The target is a bacterial DUF736 domain-containing protein: MANIGTFTADKDGFTGTLRTLTLNVKVKLVPNDKGDSEKAPDFRVQAAGHDIGAAWKKTSEAGRDYLSVTLDDPSFPAPVYARMIEGEDGTHDLIWSRSKPQAA

The starting design is a 90-residue minibinder: MSEAERYAARDAAGRRATKRELRRVMRRLRRQLRRARRADPRMAAIYQFLLEDAEAFMRRFDRIFDGGAGPEKLEDLYDFLTFLRSFLGN

Co-folded model of the target and the binder:
């Protein structure tokens, strides 16, 4: 229920598949040109020629890297919040939560 | 009491509740990890990742709440707990 995609790292980004009850689409995380902005996302999330979200590189409190991901498309009733976590053997899993951010 | 003192008291009162929630999340993560280790290794790796993060937050809890680790660390803790609350099924 919580895992909605499996991704592989390539040289500059990630490629994988987003799978839900209604979606089965190829998705890419492509590098974003941030310039000097610390708040700009590190990746744009793309599917079928559309930007459907953004991702930020994060370091967990335990010191491990992950991505914070937001997906938002007109077909979604609300934004989807997710984290991409490297699993065994180098694959990355996209896990999601239904909770709204408290700061928003 | 000044307005600033009232807000500080509310933040301090929330400290206990936040630590209690982090303990509860850790117990739930440990239970899910035990269940997943034999039945679902991919989910076990995810639970292990999250448990390590929760344990790191607990070790640094006082520094994070007192601001010694920087103001963004408290936001990181709140974001973590918000994510886990729903990810673990409420």
């Amino acid at each position: 229920m919580a895992n909605i995609g499996t991704f592989t790292a390539d040289k500059d980004g990630f490629t994988g598949t987003l799978r839900t009850l209604t979606l089965n689409v190829k998705v890419k995380l492509v590098p974003n040109d941030k310039g000097d902005s610390e708040k700009a996302p590190d990746f744009r999330v793309q599917a079928a020629g559309h930007d459907i979200g953004a991702a930020w590189k994060k370091t967990s409190e335990a010191g491990r890297d992950y991505l914070s991901v937001t997906l938002d498309d007109p077909s979604f009733p609300a934004p989807v919040y997710a984290r991409m976590i490297e699993g065994e053997d180098g694959t990355h899993d996209l896990i999601w939560s239904r909770s709204k951010p408290q700061a928003a | 009491m000044s307005e600033a003192e009232r807000y500080a008291a509310r933040d301090a009162a929330g400290r206990r509740a936040t630590k209690r929630e982090l303990r509860r999340v850790m117990r739930r993560l440990r239970r899910q990890l035990r269940r997943a280790r034999r039945a679902d290794p991919r989910m076990a790796a995810i639970y292990q990742f999250l448990l390590e993060d929760a344990e790191a937050f607990m070790r640094r809890f006082d520094r994070i709440f007192d601001g010694g680790a920087g103001p963004e660390k408290l936001e990181d803790l709140y974001d973590f707990l918000t994510f886990l609350r729903s990810f673990l099924g409420n």

The site spans several target strands and their adjoining loops. Binder helix 3 lays Ile46 and Phe49 across a largely hydrophobic patch that includes target Tyr66, Ile85 and Ile95, then runs past the loop bearing target Glu61. Binder helix 4 meets target residues 95 to 98. All structures and binding effects here are computed predictions, and none has been measured. Each design modifies the template, the best design so far.

The first design combines P41R and N90Q. Binder Pro41 grazes target Glu88, while the terminal Asn90 has no steady partner. Predicted binding is stronger, and both substitutions enter the template. Arg41 forms a salt bridge with Glu88, and Gln90 brushes target Lys100, although neither can be credited alone.

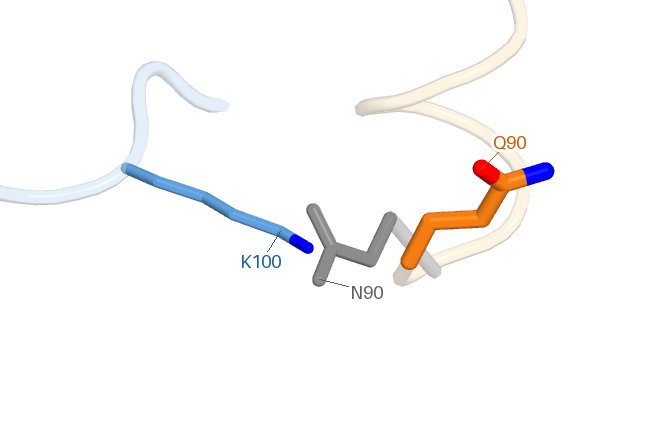
N90Q beside target Lys100, with the old side chain gray, the new one orange and the target blue. Throughout, dashed lines are the polar contacts of just the one model drawn; only those that persist from model to model count as bonds in the text.

The next design pairs I46V with D76R. Binder Ile46 rests on target Asp93 and Ile95, and Asp76 lies near the like-charged target Glu61. Together they are predicted to be harmless, and the template stands. Val46 loses Asp93, while Arg76 pairs with Glu61. The effects may cancel, or both may be small.

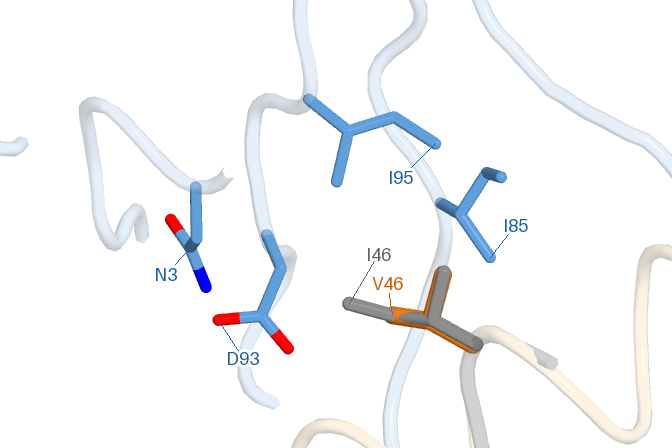
I46V among target Asn3, Ile85, Asp93 and Ile95.

F49Y adds a hydroxyl to the binder ring lying against target Ser60, Arg64, Tyr66 and Ile85. The substitution is computed to be unfavorable and is dropped. Tyr49 loses Ser60 and Tyr66, and binder Asp53 loses its hold on target Glu61. Accommodating the hydroxyl probably shifts the ring and its neighbors.

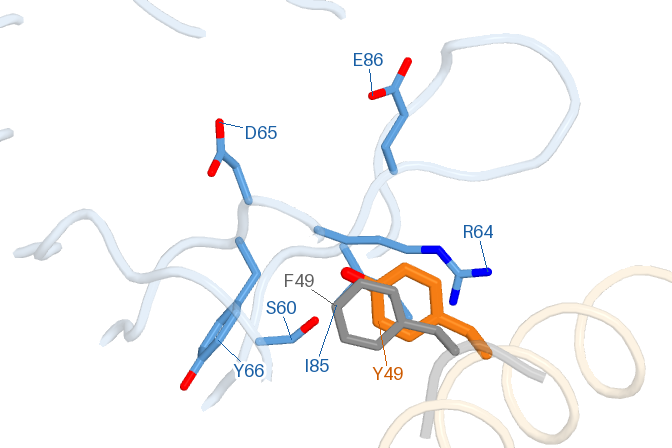
F49Y with target Ser60, Arg64, Tyr66 and Ile85.

E52A and Q90D alter the binder's salt-bridge partner for target Arg64 and its light contact with target Lys100, respectively. This design scores below the template. Ala52 only skims target Ala62, and Asp90 finds no lasting partner. The missing salt bridge is a plausible cause, though the pair does not isolate it.

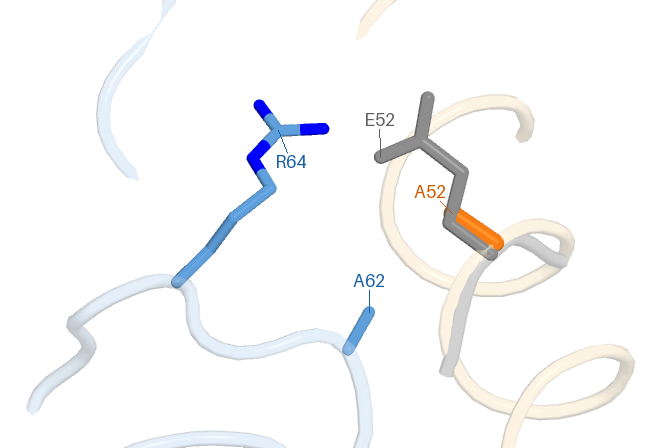
E52A near target Ala62 and Arg64.

L50F enlarges a helix 3 residue that scarcely reaches target Ile85 and Ile95. It is predicted to boost binding and joins the template. Both Phe50 and binder Ile46 now press against Ile85. Better coverage of this hydrophobic side chain apparently outweighs the contacts lost with target Asp93 and Ser60.

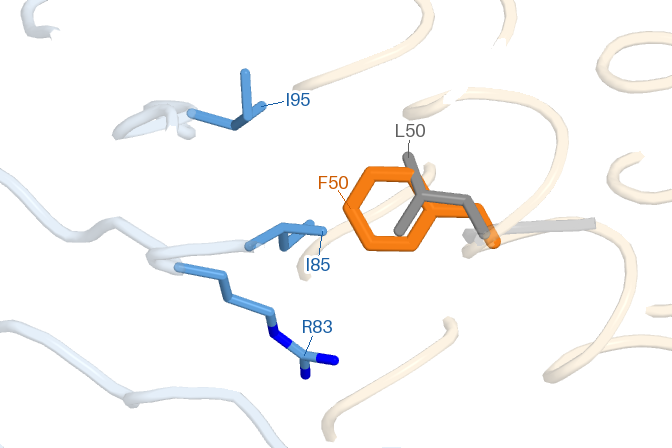
L50F with target Arg83, Ile85 and Ile95.

F49M and F57L replace two binder rings, the first touching target Arg64, Tyr66 and Ile85, the second target Glu61. Predicted binding is far weaker, and neither is kept. Leu57 still meets Glu61, but Met49 loses Tyr66, and binder Ile46 and Asp53 also give up contacts. The resemblance to F49Y suggests that position 49 needs the shape of phenylalanine, though Leu57 may contribute.

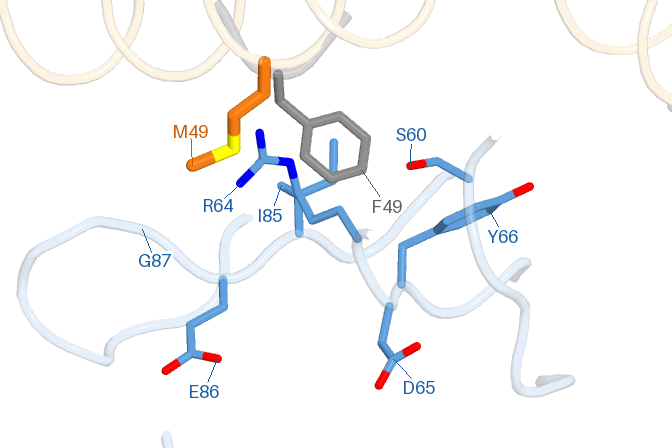
F49M amid target Ser60, Arg64, Tyr66 and Ile85.

In helix 4, S86G removes the side chain of a serine that hydrogen-bonds to target Ser97 and the backbone of target Arg98. The change is predicted to be helpful and is carried forward. Gly86 makes a backbone-to-backbone hydrogen bond with Arg98, and binder Phe87 gains a backbone hydrogen bond to Ser97. Glycine usually destabilizes a helix, but here it may let the chains approach more closely.

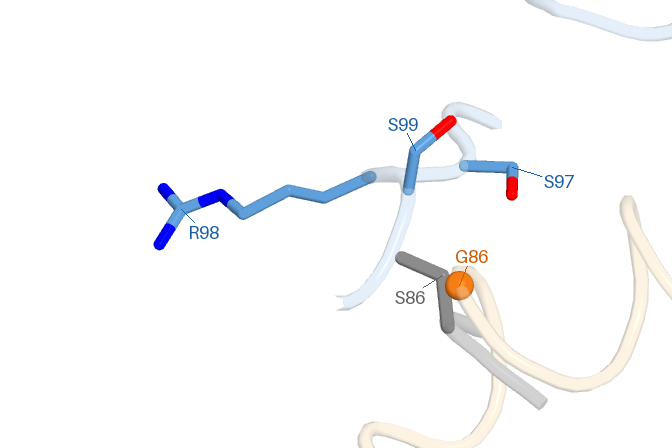
S86G alongside target Ser97, Arg98 and Ser99.

F57N puts a small amide in place of the binder ring touching target Glu61. The design scores level with the template, which is retained. Asn57 still contacts Glu61, so the ring seems dispensable. This points to F49M as the likelier source of harm in the earlier pair.

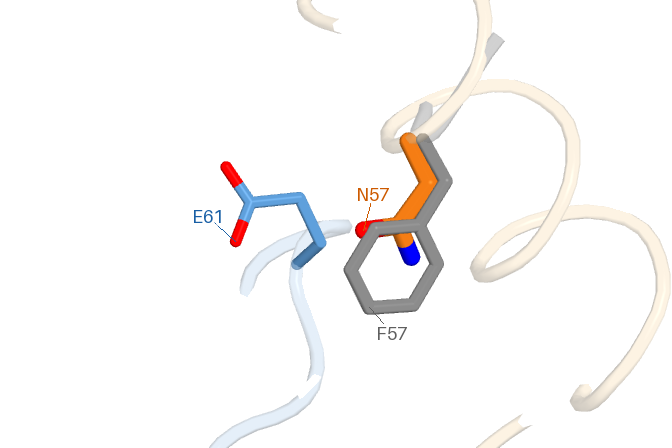
F57N next to target Glu61.

F83Y and F87M both fall in helix 4, where Phe83 contacts target Ala82, Arg83 and Ser97, and Phe87 covers target Ala2 and Ile95. The pair is computed to be neutral and is not adopted. Those contacts survive, which may explain the tolerance. Tyr83 adds a hydrogen bond to the Ile95 backbone, perhaps only repaying the cost of taking its hydroxyl out of water.

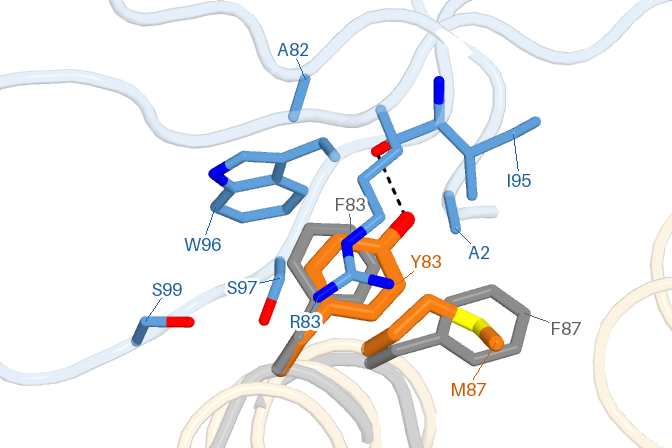
F83Y and F87M with target Ala2, Ala82, Arg83, Ile95 and Ser97.

R41H replaces the binder arginine paired with target Glu88. Predicted binding is about the same, and Arg41 stays. His41 has no steady contact, so the salt bridge appears to be worth little, as is common when water competes for both charges.

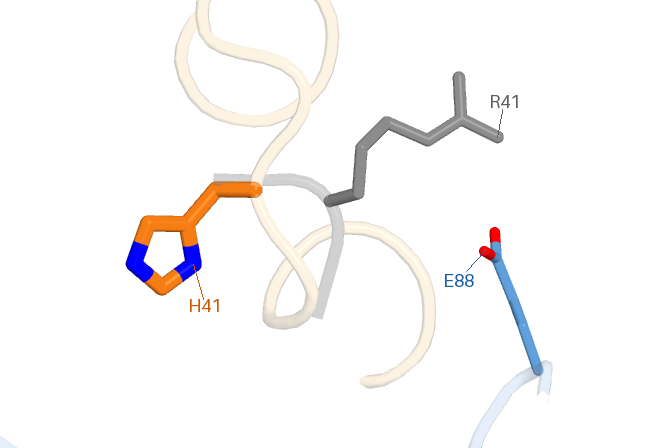
R41H near target Glu88.

F87M now appears alone, exchanging the ring on target Ala2 and Ile95 for a flexible chain. It is predicted to be harmless, leaving the template unchanged. Met87 loses Ala2 but keeps Ile95 and the backbone bond to target Ser97, which seem sufficient.

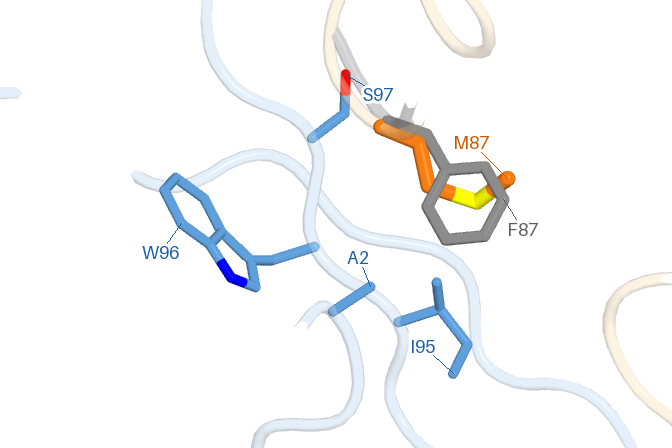
F87M among target Ala2, Ile95, Trp96 and Ser97.

Another design joins E3I in helix 1 with D79E in helix 4. Binder Glu3 has no stable contact, and Asp79 just reaches target Arg83. The result scores alongside the template and is set aside. Ile3 only brushes target Gln102, and Glu79 still grazes Arg83, so both are probably too peripheral to matter.

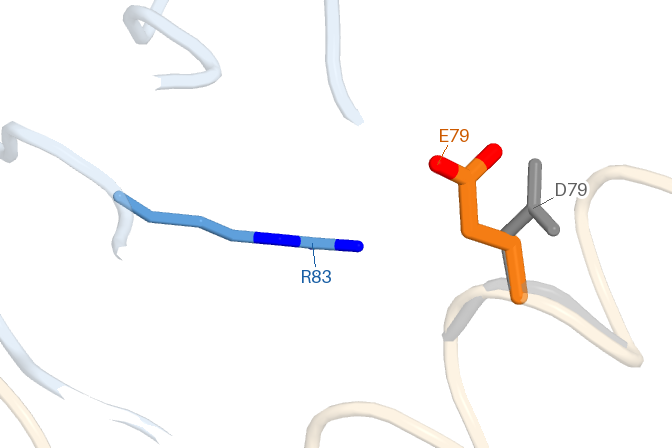
D79E beside target Arg83.

D40K reverses a charge in the binder loop before helix 3, where Asp40 lightly touches target Met1. The substitution is predicted to be severely harmful and is discarded. The binder can no longer be placed on the target with confidence, which so slight a contact does not explain. One possibility is that Asp40 caps and stabilizes the start of helix 3, a role that suits lysine poorly.

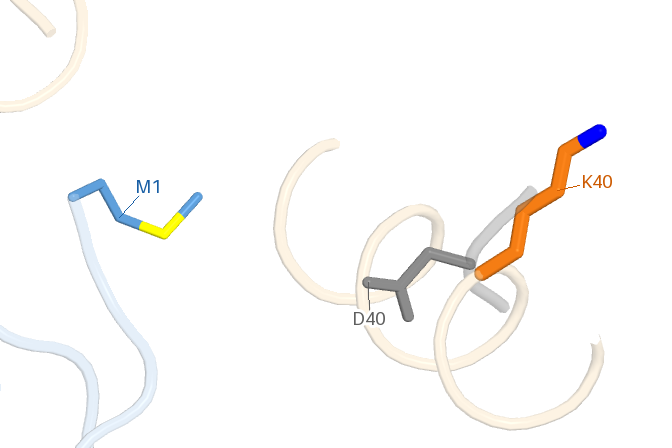
D40K near target Met1.

D79S removes the binder charge at the fringe of target Arg83. Predicted binding hardly moves, and the template keeps Asp79. Serine makes the same glancing contact as aspartate and glutamate, suggesting that charge matters little here.

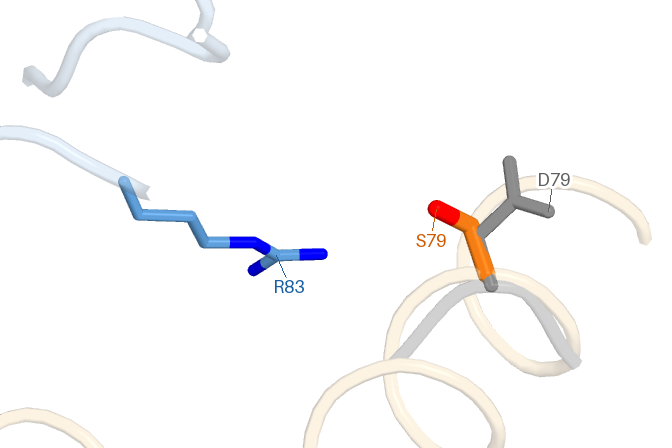
D79S beside target Arg83.

F50L returns leucine to the binder position resting on target Ile85. The reversal is predicted to diminish binding, so Phe50 remains. Leu50 makes only marginal contact, and binder Ile46 also leaves Ile85. Contacts regained elsewhere apparently cannot make up for uncovering that residue.

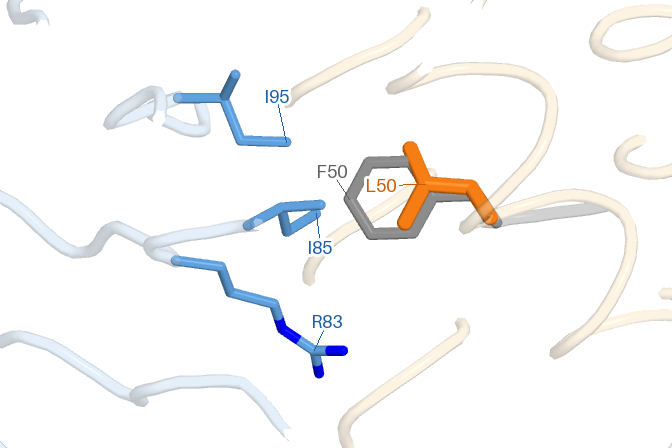
F50L with target Arg83, Ile85 and Ile95.

Q90D acidifies the binder's terminal residue, which has no steady partner in this template. It is computed to be neutral and is not retained. The Asp90 side chain is equally unengaged, which implicates E52A in the earlier paired loss, although the template has since changed.

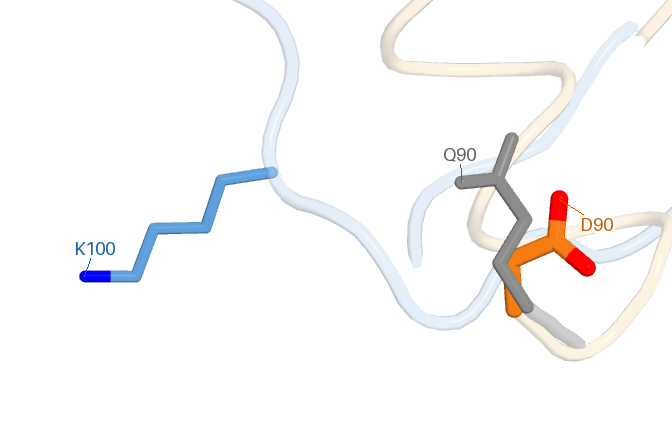
Q90D with target Lys100.

R60N shortens a helix 3 arginine that lies against target Glu61, pairs with its charge and hydrogen-bonds to its backbone. The design scores about even with the template, which stands. Asn60 still hydrogen-bonds to Glu61, and the salt bridge appears unnecessary.

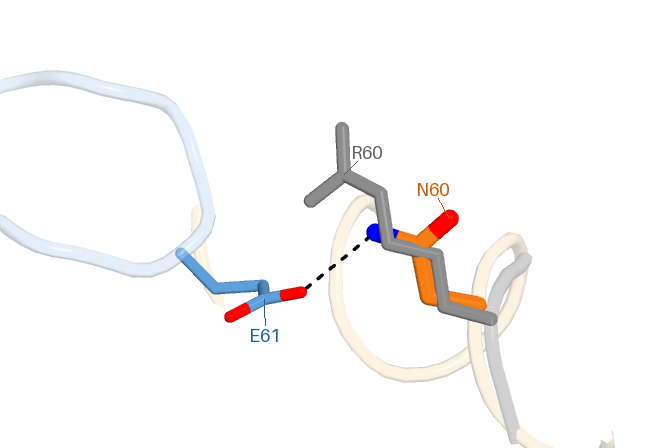
R60N next to target Glu61.

R60D swaps that same arginine for a negative charge. Predicted binding is essentially unchanged, and Arg60 stays. Asp60 sits near the like-charged target Glu61 without evident penalty, perhaps because this loop residue is mobile and screened by water.

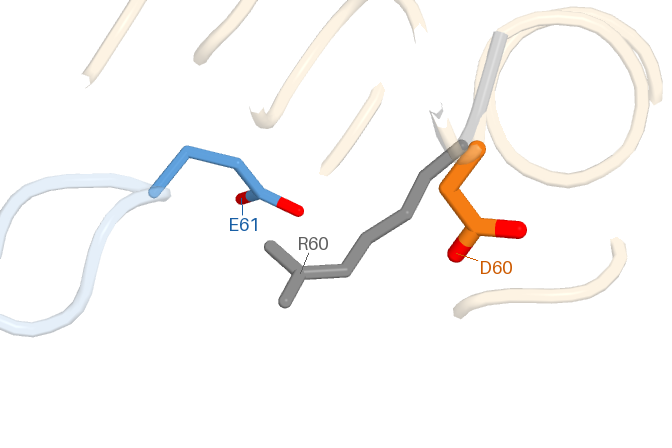
R60D next to target Glu61.

The best design carries P41R, L50F, S86G and N90Q. Its predicted binding is far stronger than that of the starting design, and its interface is modelled with confidence.

Its sequence is: MSEAERYAARDAAGRRATKRELRRVMRRLRRQLRRARRADRRMAAIYQFFLEDAEAFMRRFDRIFDGGAGPEKLEDLYDFLTFLRGFLGQ

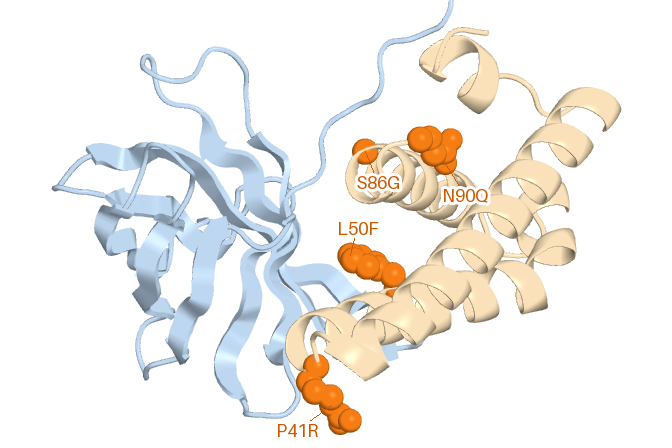
The whole final complex, with the target pale blue, the binder pale orange and side chains that differ from the start as orange spheres.

The predictions favor a binder that covers the target's hydrophobic strand surface closely. That means phenylalanine at binder position 49 against target Tyr66 and Ile85, a second phenylalanine at 50 on Ile85, and an aliphatic side chain at 46. In helix 4, they favor glycine at 86, with backbone hydrogen bonds to target Ser97 and Arg98, and accept phenylalanine or tyrosine at 83 and phenylalanine or methionine at 87.

Among the binder's charged residues, the predictions support keeping Asp40 and probably Glu52, the partner of target Arg64. Salt bridges to target Glu61 and Glu88 appear to add little, and binder positions 41, 57, 60, 79 and 90 tolerate change. The choices to avoid are lysine at 40, tyrosine and probably methionine at 49, and the smaller leucine at 50.